# A helical minibinder against a DUF4398 domain protein

The target is a DUF4398 domain-containing protein from Sphingomonadales: MATLISACAGSADRYPSLSLRDFERVQGQFPTADSQPEQLRPSPLPVAAVEQISDAIGEARTRHSQFLAQAEKARGVVSAARGSNPDDKRWAMALIEIAELDSHHGVTTGLLADLDALYAKASLEFQQREEVAQAQAEIAQMVASEQQTIDELAGLLGPA

The starting design is a minibinder of 68 residues: SKKEEREELEKEVFKIYAELKEEIVDEILEKNEGSKDKEKIEKMILGKIAFLESNKNASLRYVRLRYA

Predicted starting complex, target first:
Amino acid sequence: MATLISACAGSADRYPSLSLRDFERVQGQFPTADSQPEQLRPSPLPVAAVEQISDAIGEARTRHSQFLAQAEKARGVVSAARGSNPDDKRWAMALIEIAELDSHHGVTTGLLADLDALYAKASLEFQQREEVAQAQAEIAQMVASEQQTIDELAGLLGPA
Amino acid sequence: SKKEEREELEKEVFKIYAELKEEIVDEILEKNEGSKDKEKIEKMILGKIAFLESNKNASLRYVRLRYA
């Protein structure tokens, strides 16, 4: 947690000389919404971008479901291969299963990257970004879950 | 429970990184206001998003190990 914050903002905003309660009270000094002029508002996303978001979420959900089903099979294959000789057919089968999970995971990560590009474009064109960010968050949770599963299975198999 | 604590920390990690992403992207846009090279600015934004994603993933991995 400290590593996340120290790289970007943590060193300035979270010095230990302040208590956690003092840190929370500083949050309450924000100006009201009416203190800012209403000169600029972002445009709605184009219909094509809204459709891209919907398509990406739908495909990510499908691919993530396929990942989960494949992961159940992979757990059995990896468990059977644990402690065997690296020359054993069971080891090769376990490596193949992990590679197939990596393939599904690559599709999911590619969909997140597509939405990252859309987020950057919307930011540059002063378009509303909230729907893109929500889709990014959903797919990012799938990506993180898939990476955790792959790391776990690779760890169970262990080095040769 | 430990599972509930881990899940709450994971939610906080996602929230922090979403806020950082918005802030950093807006800083890039502000620093490059008036620039005509939109492709270069887009690449800078994507680079920062990728960096934040990597740090987010490392943080999630840490939370999992500590609260497994």
């Amino acid at each position: 947690m400290a590593t996340l914050i120290s790289a970007c903002a943590g060193s300035a905003d979270r010095y230990p000389s302040l208590s956690l309660r003092d840190f929370e009270r500083v949050q309450g000094q924000f100006p009201t919404a009416d203190s800012q002029p209403e000169q600029l508002r972002p445009s709605p996303l184009p219909v094509a971008a809204v459709e891209q978001i919907s398509d990406a979420i739908g495909e990510a959900r499908t691919r993530h479901s396929q990942f989960l089903a494949q992961a159940e099979k992979a757990r059995g294959v990896v468990s059977a291969a644990r402690g065997s000789n690296p020359d054993d057919k069971r080891w090769a089968m376990a490596l193949i299963e992990i590679a197939e999970l990596d393939s599904h995971h690559g599709v999911t990560t590619g969909l997140l990257a597509d939405l990252d590009a859309l987020y950057a474009k919307a930011s540059l064109e002063f378009q509303q970004r909230e729907e893109v960010a929500q889709a990014q968050a959903e797919i990012a949770q799938m990506v993180a879950s898939e990476q955790q599963t792959i790391d776990e299975l690779a760890g169970l198999l262990g080095p040769a | 429970s430990k599972k509930e604590e881990r899940e709450e920390l994971e939610k906080e990690v996602f929230k922090i990184y979403a806020e950082l992403k918005e802030e950093i992207v807006d800083e890039i846009l502000e620093k490059n206001e008036g620039s005509k090279d939109k492709e270069k600015i887009e690449k800078m934004i994507l680079g920062k998003i990728a960096f934040l994603e990597s740090n987010k993933n490392a943080s999630l991995r840490y939370v999992r190990l500590r609260y497994a």

The site is mostly helical. One stretch of the target presents L112, D116, A117, Y119, A120, S123 and L124. A loop supplies R129, and the helical surface beyond it carries Q136, A140, Q141, A144 and Q148. The target's Y15 and P16 lie in a loop nearby. The binder meets this mixture of nonpolar and charged groups with two helices.

All structures and effects described here come from a structural model, so they are plausible predictions that no experiment has verified. Each variant is built on the running best, initially the starting design, and is compared with it.

1. Grafting V25W onto the running best greatly loosens its predicted grip on the target. V25, in the binder's first helix, rests against the ring of the target's Y119. With tryptophan there, the model cannot place the binder with any certainty. The likely reason is size: a compact valine can sit against a tyrosine while the helices stay close, whereas an indole ring needs much more room. V25 stays.

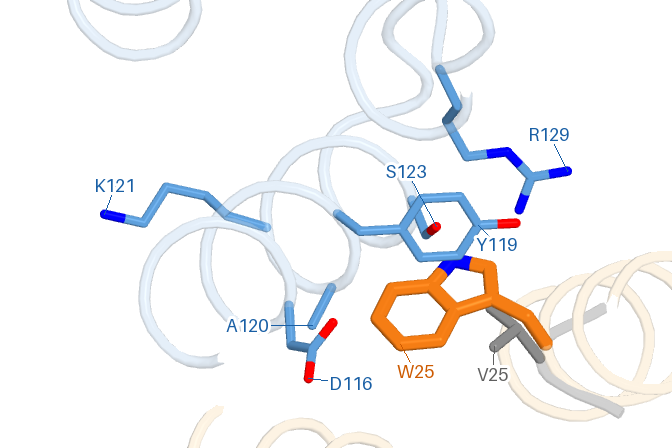
V25W laid onto the earlier design's pose near target D116, Y119, A120, K121, S123 and R129, with the old side chain gray, the new one orange and target residues blue. In every panel, a dashed line is a polar contact in that particular model; a bond that most other predictions lack is treated as absent in the text.

2. According to the prediction, L52Y makes the binder far worse at holding the target. Position 52, in the second helix, has no lasting contact with the target as either leucine or tyrosine, yet the variant docks differently. The contacts do not explain the loss. A larger, more rigid side chain may disturb the way the binder's own helices fit together. The leucine is kept.

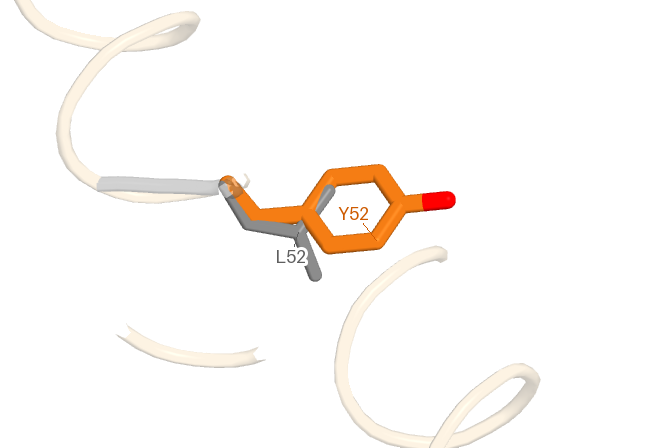
L52Y, with the old binder laid onto the new pose and no target residue near enough to draw.

3. With E42W in place, the binder is expected to bind much more loosely. E42, in the second helix, lies against the target's L124. The tryptophan instead touches A117, A120 and K121 and forms a hydrogen bond to the backbone of A117. The binder moves as well: its K38 meets L124 and its I49 reaches Y119, while its L46 loses A120. The ring seems to gain its contacts at the expense of the overall fit, so a well-connected side chain need not mean a better complex. The swap is dropped.

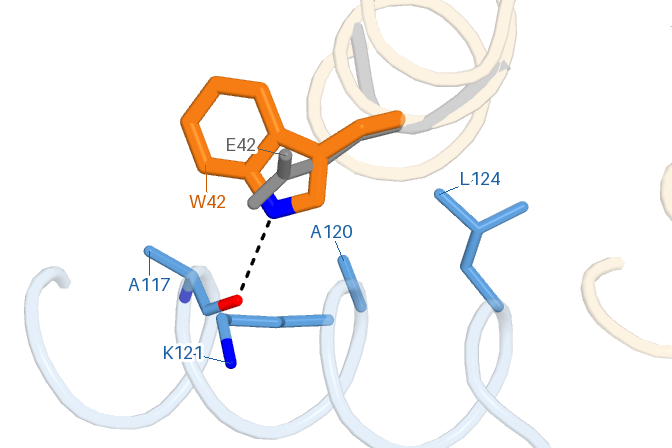
E42W beside target A117, A120, K121 and L124, with the old binder laid onto the new pose.

4. In this binder, I49V sharply reduces predicted binding. I49, in the second helix, lies against the target's D116. Valine keeps that contact, but the binder settles in a different position. The two side chains differ by a single carbon, which may help set the spacing between the helices, although the contacts alone do not show this. The running best keeps I49.

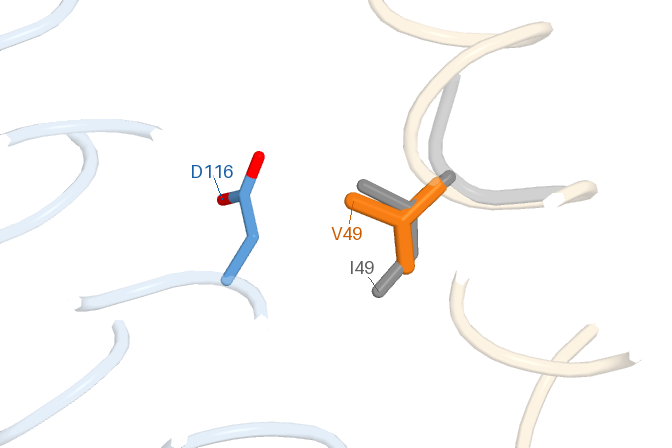
I49V beside target D116, with the old binder laid onto the new pose.

5. The computed affinity of the E42A variant, set against the running best, comes out far behind. Alanine lacks the length with which the binder's glutamate reaches the target's L124, and no reliable complex emerges. Together with E42W, this suggests that the position suits a long, slender side chain. Although glutamate ends in a charge, its methylene groups can make a useful nonpolar contact with a leucine. E42 remains.

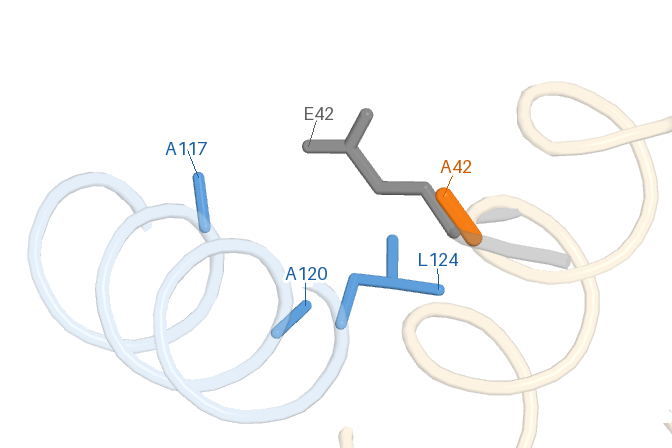
E42A laid onto the earlier design's pose, near target A117, A120 and L124.

6. The Y17R/I24S variant is predicted to engage the target much less strongly than the running best does. Both positions lie in the binder's first helix, and neither has a consistent partner on the target at this stage. After the swaps, the binding arrangement becomes uncertain. Replacing two bulky, largely nonpolar side chains with polar ones could weaken the binder's own packing, but their effects cannot be separated. Neither is kept.

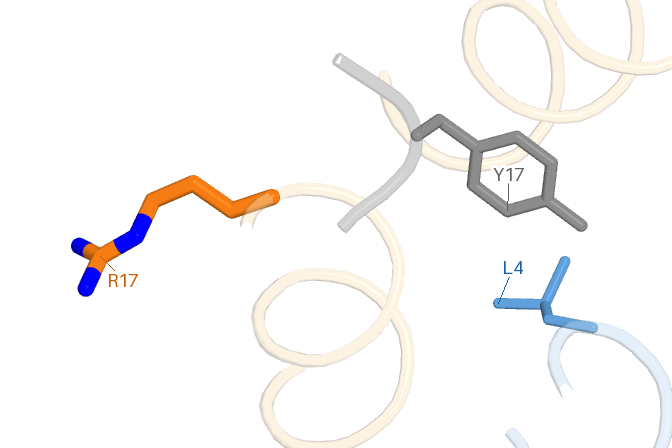
Y17R laid onto the earlier design's pose, near target L4.

7. Grafting L52W/R61H onto the running best severely weakens its modelled grip on the target. Both swaps are in the second helix. The binder's R61 forms a salt bridge with the target's D151, which a shorter and mostly neutral histidine is poorly suited to maintain. L52 has no regular partner on the target, but tyrosine there was already costly, and tryptophan is larger still. The model finds no convincing placement for the variant, and either swap could be responsible. Both are discarded.

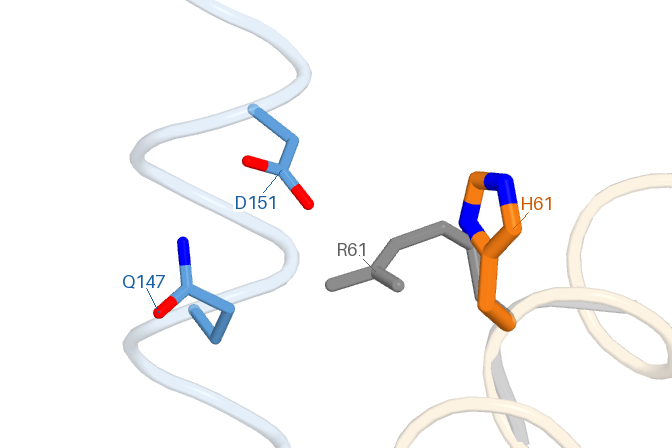
R61H laid onto the earlier design's pose, near target Q147 and D151.

8. According to the prediction, N57H leaves the binder much worse at holding the target. N57, in the second helix, only grazes the target's A144. Histidine lies against Q147 instead, and the binder changes position. Accommodating the ring may pull the helix away from a more favorable arrangement, though the new contact does not by itself account for so large a loss. N57 is retained.

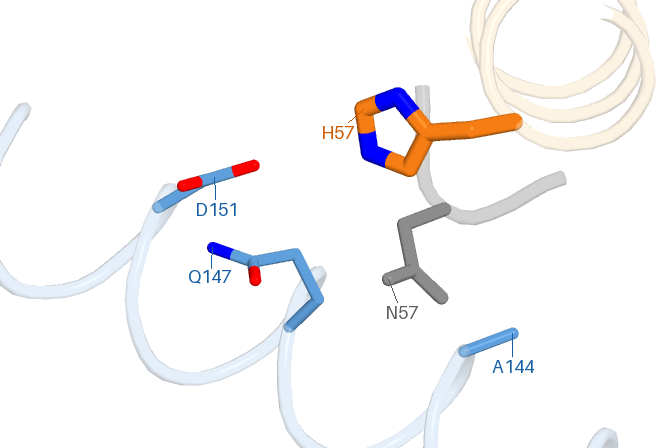
N57H with target A144, Q147 and D151.

9. Once L9I/K38S is introduced, the binder is predicted to bind far more loosely. Position 9, in the first helix, makes no sustained contact with the target before or after. Position 38, in the second, merely brushes the target's L124 as either lysine or serine. The binder docks differently, but the local contacts offer no explanation. Isoleucine and serine both favor helices less than the residues they replace, which is one possible cause. The pair is set aside.

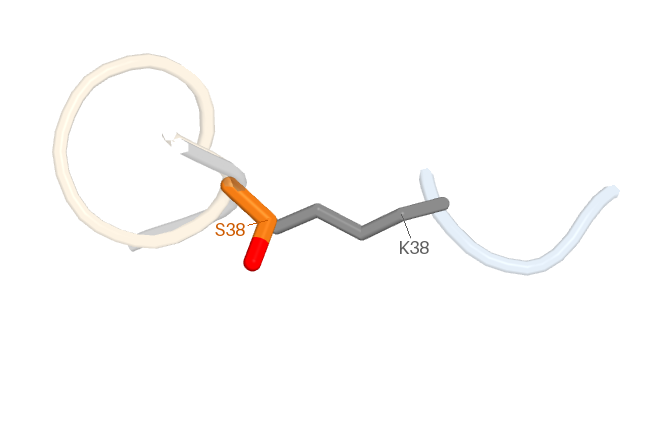
K38S, with the old binder laid onto the new pose and no target residue within drawing range.

10. In this binder, L60I is computed to reduce binding greatly. Both leucine and isoleucine at this position in the second helix make only glancing contact with the target's A144, yet the binder is displaced. The two are isomers, so any difference probably lies in shape: isoleucine branches next to the backbone, where a helix has little room. The starting design remains the running best.

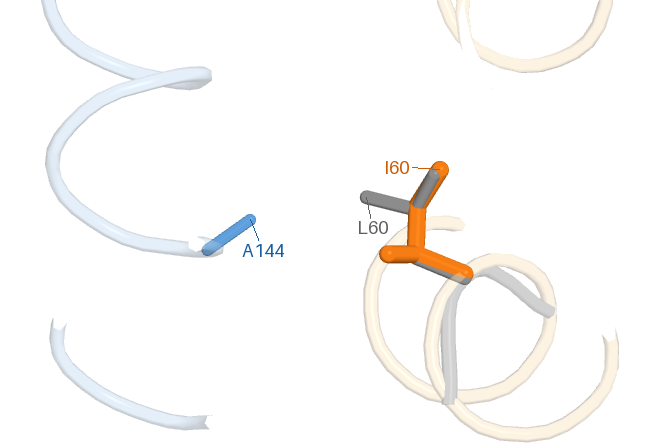
L60I beside target A144, with the old binder laid onto the new pose.

11. The predicted affinity of the E53R variant, set against the running best, comes out ahead. E53, in the binder's second helix, holds a negative charge close to the target's negatively charged D116. Arginine forms a salt bridge with that aspartate and also lies against L112, as the binder adjusts its position. The gain probably comes from turning a repulsion into an attraction, with the long stem of arginine adding nonpolar contact. This variant becomes the running best.

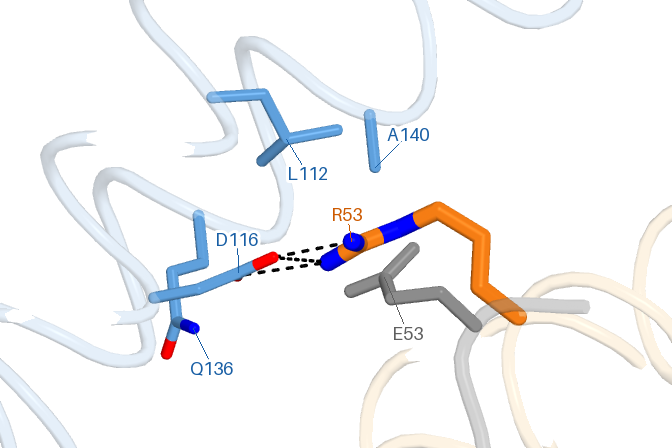
E53R with target L112, D116, Q136 and A140.

12. The E33R/S59L variant is expected to engage the target more strongly than the running best does. The binder's E33 sits in a loop and its S59 in the second helix. S59 touched the target's L4 in the starting design, but in the running best neither position has a stable contact, and neither gains one. The benefit therefore appears indirect. Leucine favors a helix more than serine does, and arginine makes the binder less negative toward an acidic target, but the credit cannot be assigned. Both swaps are carried forward along with E53R.

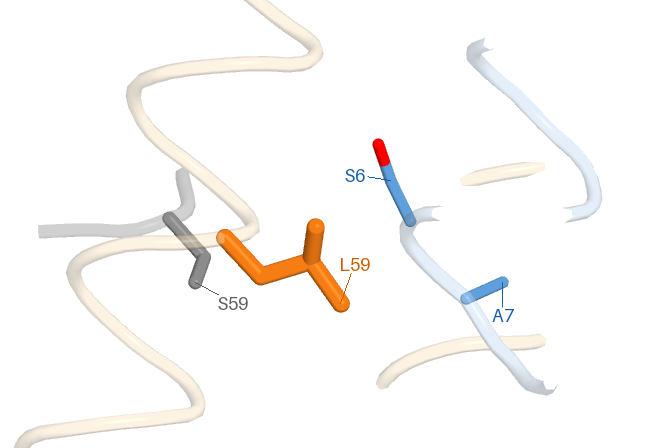
S59L with target S6 and A7.

13. Grafting L59N onto the running best loosens its predicted grip on the target. The leucine has no persistent contact with the target, whereas asparagine touches its L18. The binder also moves, bringing its own E23 against the target's F30. These new contacts evidently do not compensate for the change. Asparagine is a poor helix former, so leucine may serve by steadying the second helix, a reading that also fits the previous variant. L59 stays.

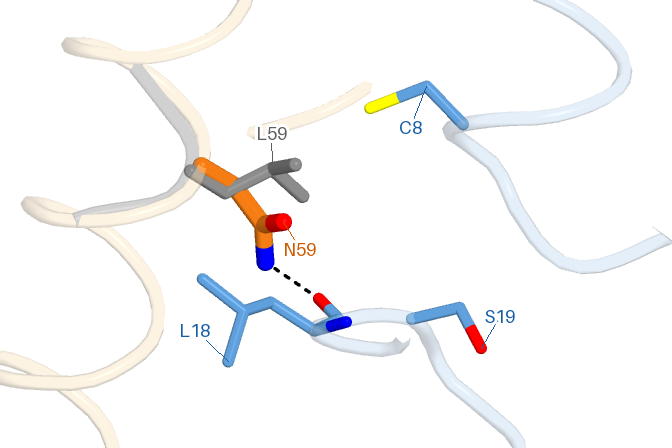
L59N near target C8, L18 and S19, with the old binder laid onto the new pose.

14. According to the prediction, L46I/R53P makes the binder far worse at holding the target. In the second helix, L46 lies against the target's D116 and A120, while R53 pairs with D116 and touches L112. The variant yields no dependable model of the complex. Proline cannot form the salt bridge and lacks the backbone hydrogen that a helix needs, making it the likelier cause, but L46I is not tested alone and may contribute. Neither swap is kept.

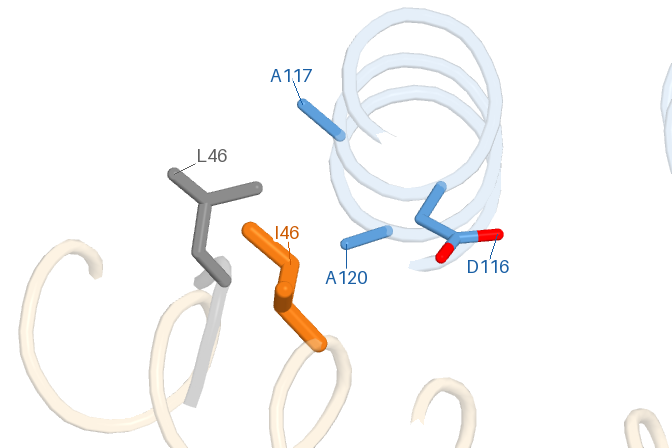
L46I with target D116, A117 and A120.

15. With R53S in place, the binder is predicted to bind more loosely. The short, neutral serine keeps neither the salt bridge to the target's D116 nor the contact with L112, and the binder repositions. This variant helps interpret E53R. Serine, like arginine, avoids the repulsion of the original glutamate, yet it falls short, which suggests that arginine's own contacts matter. R53 is retained.

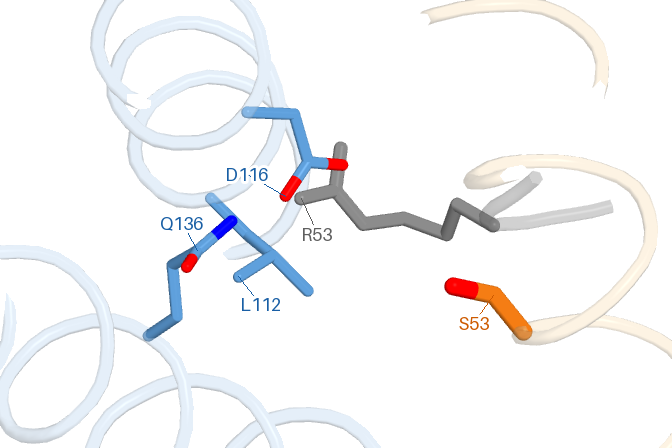
R53S with target L112, D116 and Q136.

16. In this binder, K40E leaves predicted binding about the same. Position 40, in the second helix, has no steady partner on the target with either charge. The docking changes, but without a clear gain or loss. Unlike the charge reversal at position 53, this one has no close counterpart on the target, which probably explains its lack of effect. The running best keeps K40.

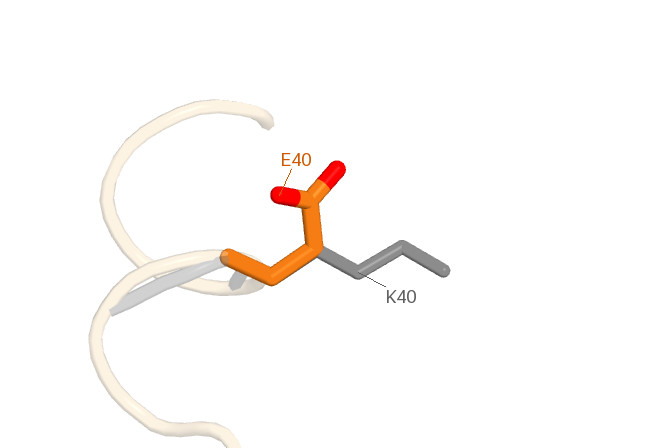
K40E, with the old binder laid onto the new pose and no target residue close enough to show.

The best design overall carries E33R/E53R/S59L. It is predicted to bind far better than the starting design, and its interface is modelled with confidence: SKKEEREELEKEVFKIYAELKEEIVDEILEKNRGSKDKEKIEKMILGKIAFLRSNKNALLRYVRLRYA

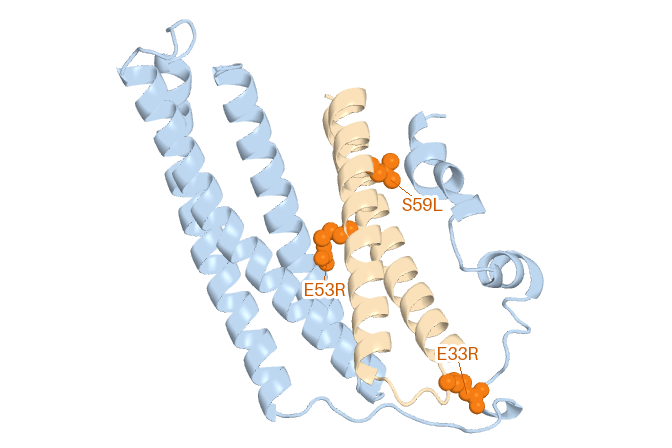
The whole final complex, with the target pale blue, the binder pale orange and the side chains that differ from the start as orange spheres.

For this target, the predictions favor two helices that combine closely fitted side chains with complementary charges. In the binder's first helix, F14 covers the target's A140 and Q141, V25 and K21 lie against Y119, and L29 meets S123 and L124. K21 also forms a hydrogen bond to Q136, and the acidic E22 and D26 pair with R129. In the final model, the binder's L20 and I24 reach the target's Y15 and P16. Most of these roles are read from the structure rather than tested by single swaps.

In the second helix, the aliphatic I41, I45, L46 and I49 follow the target's surface from L124 past A120 to D116, and R64 rests against Q148. The clearest preference is at position 53, for a long, positive side chain that pairs with D116 and reaches L112. The predictions also favor a compact residue at 25, a long and slender one at 42, isoleucine over valine at 49 and leucine over asparagine at 59.

They argue against an acid facing D116, tryptophan at 25 or 42, aromatic rings at 52, histidine at 57, isoleucine at 60 and, probably, proline within the binding helix. Positions with little or no target contact also deserve care, since swaps there can move the whole binder and weaken its predicted hold.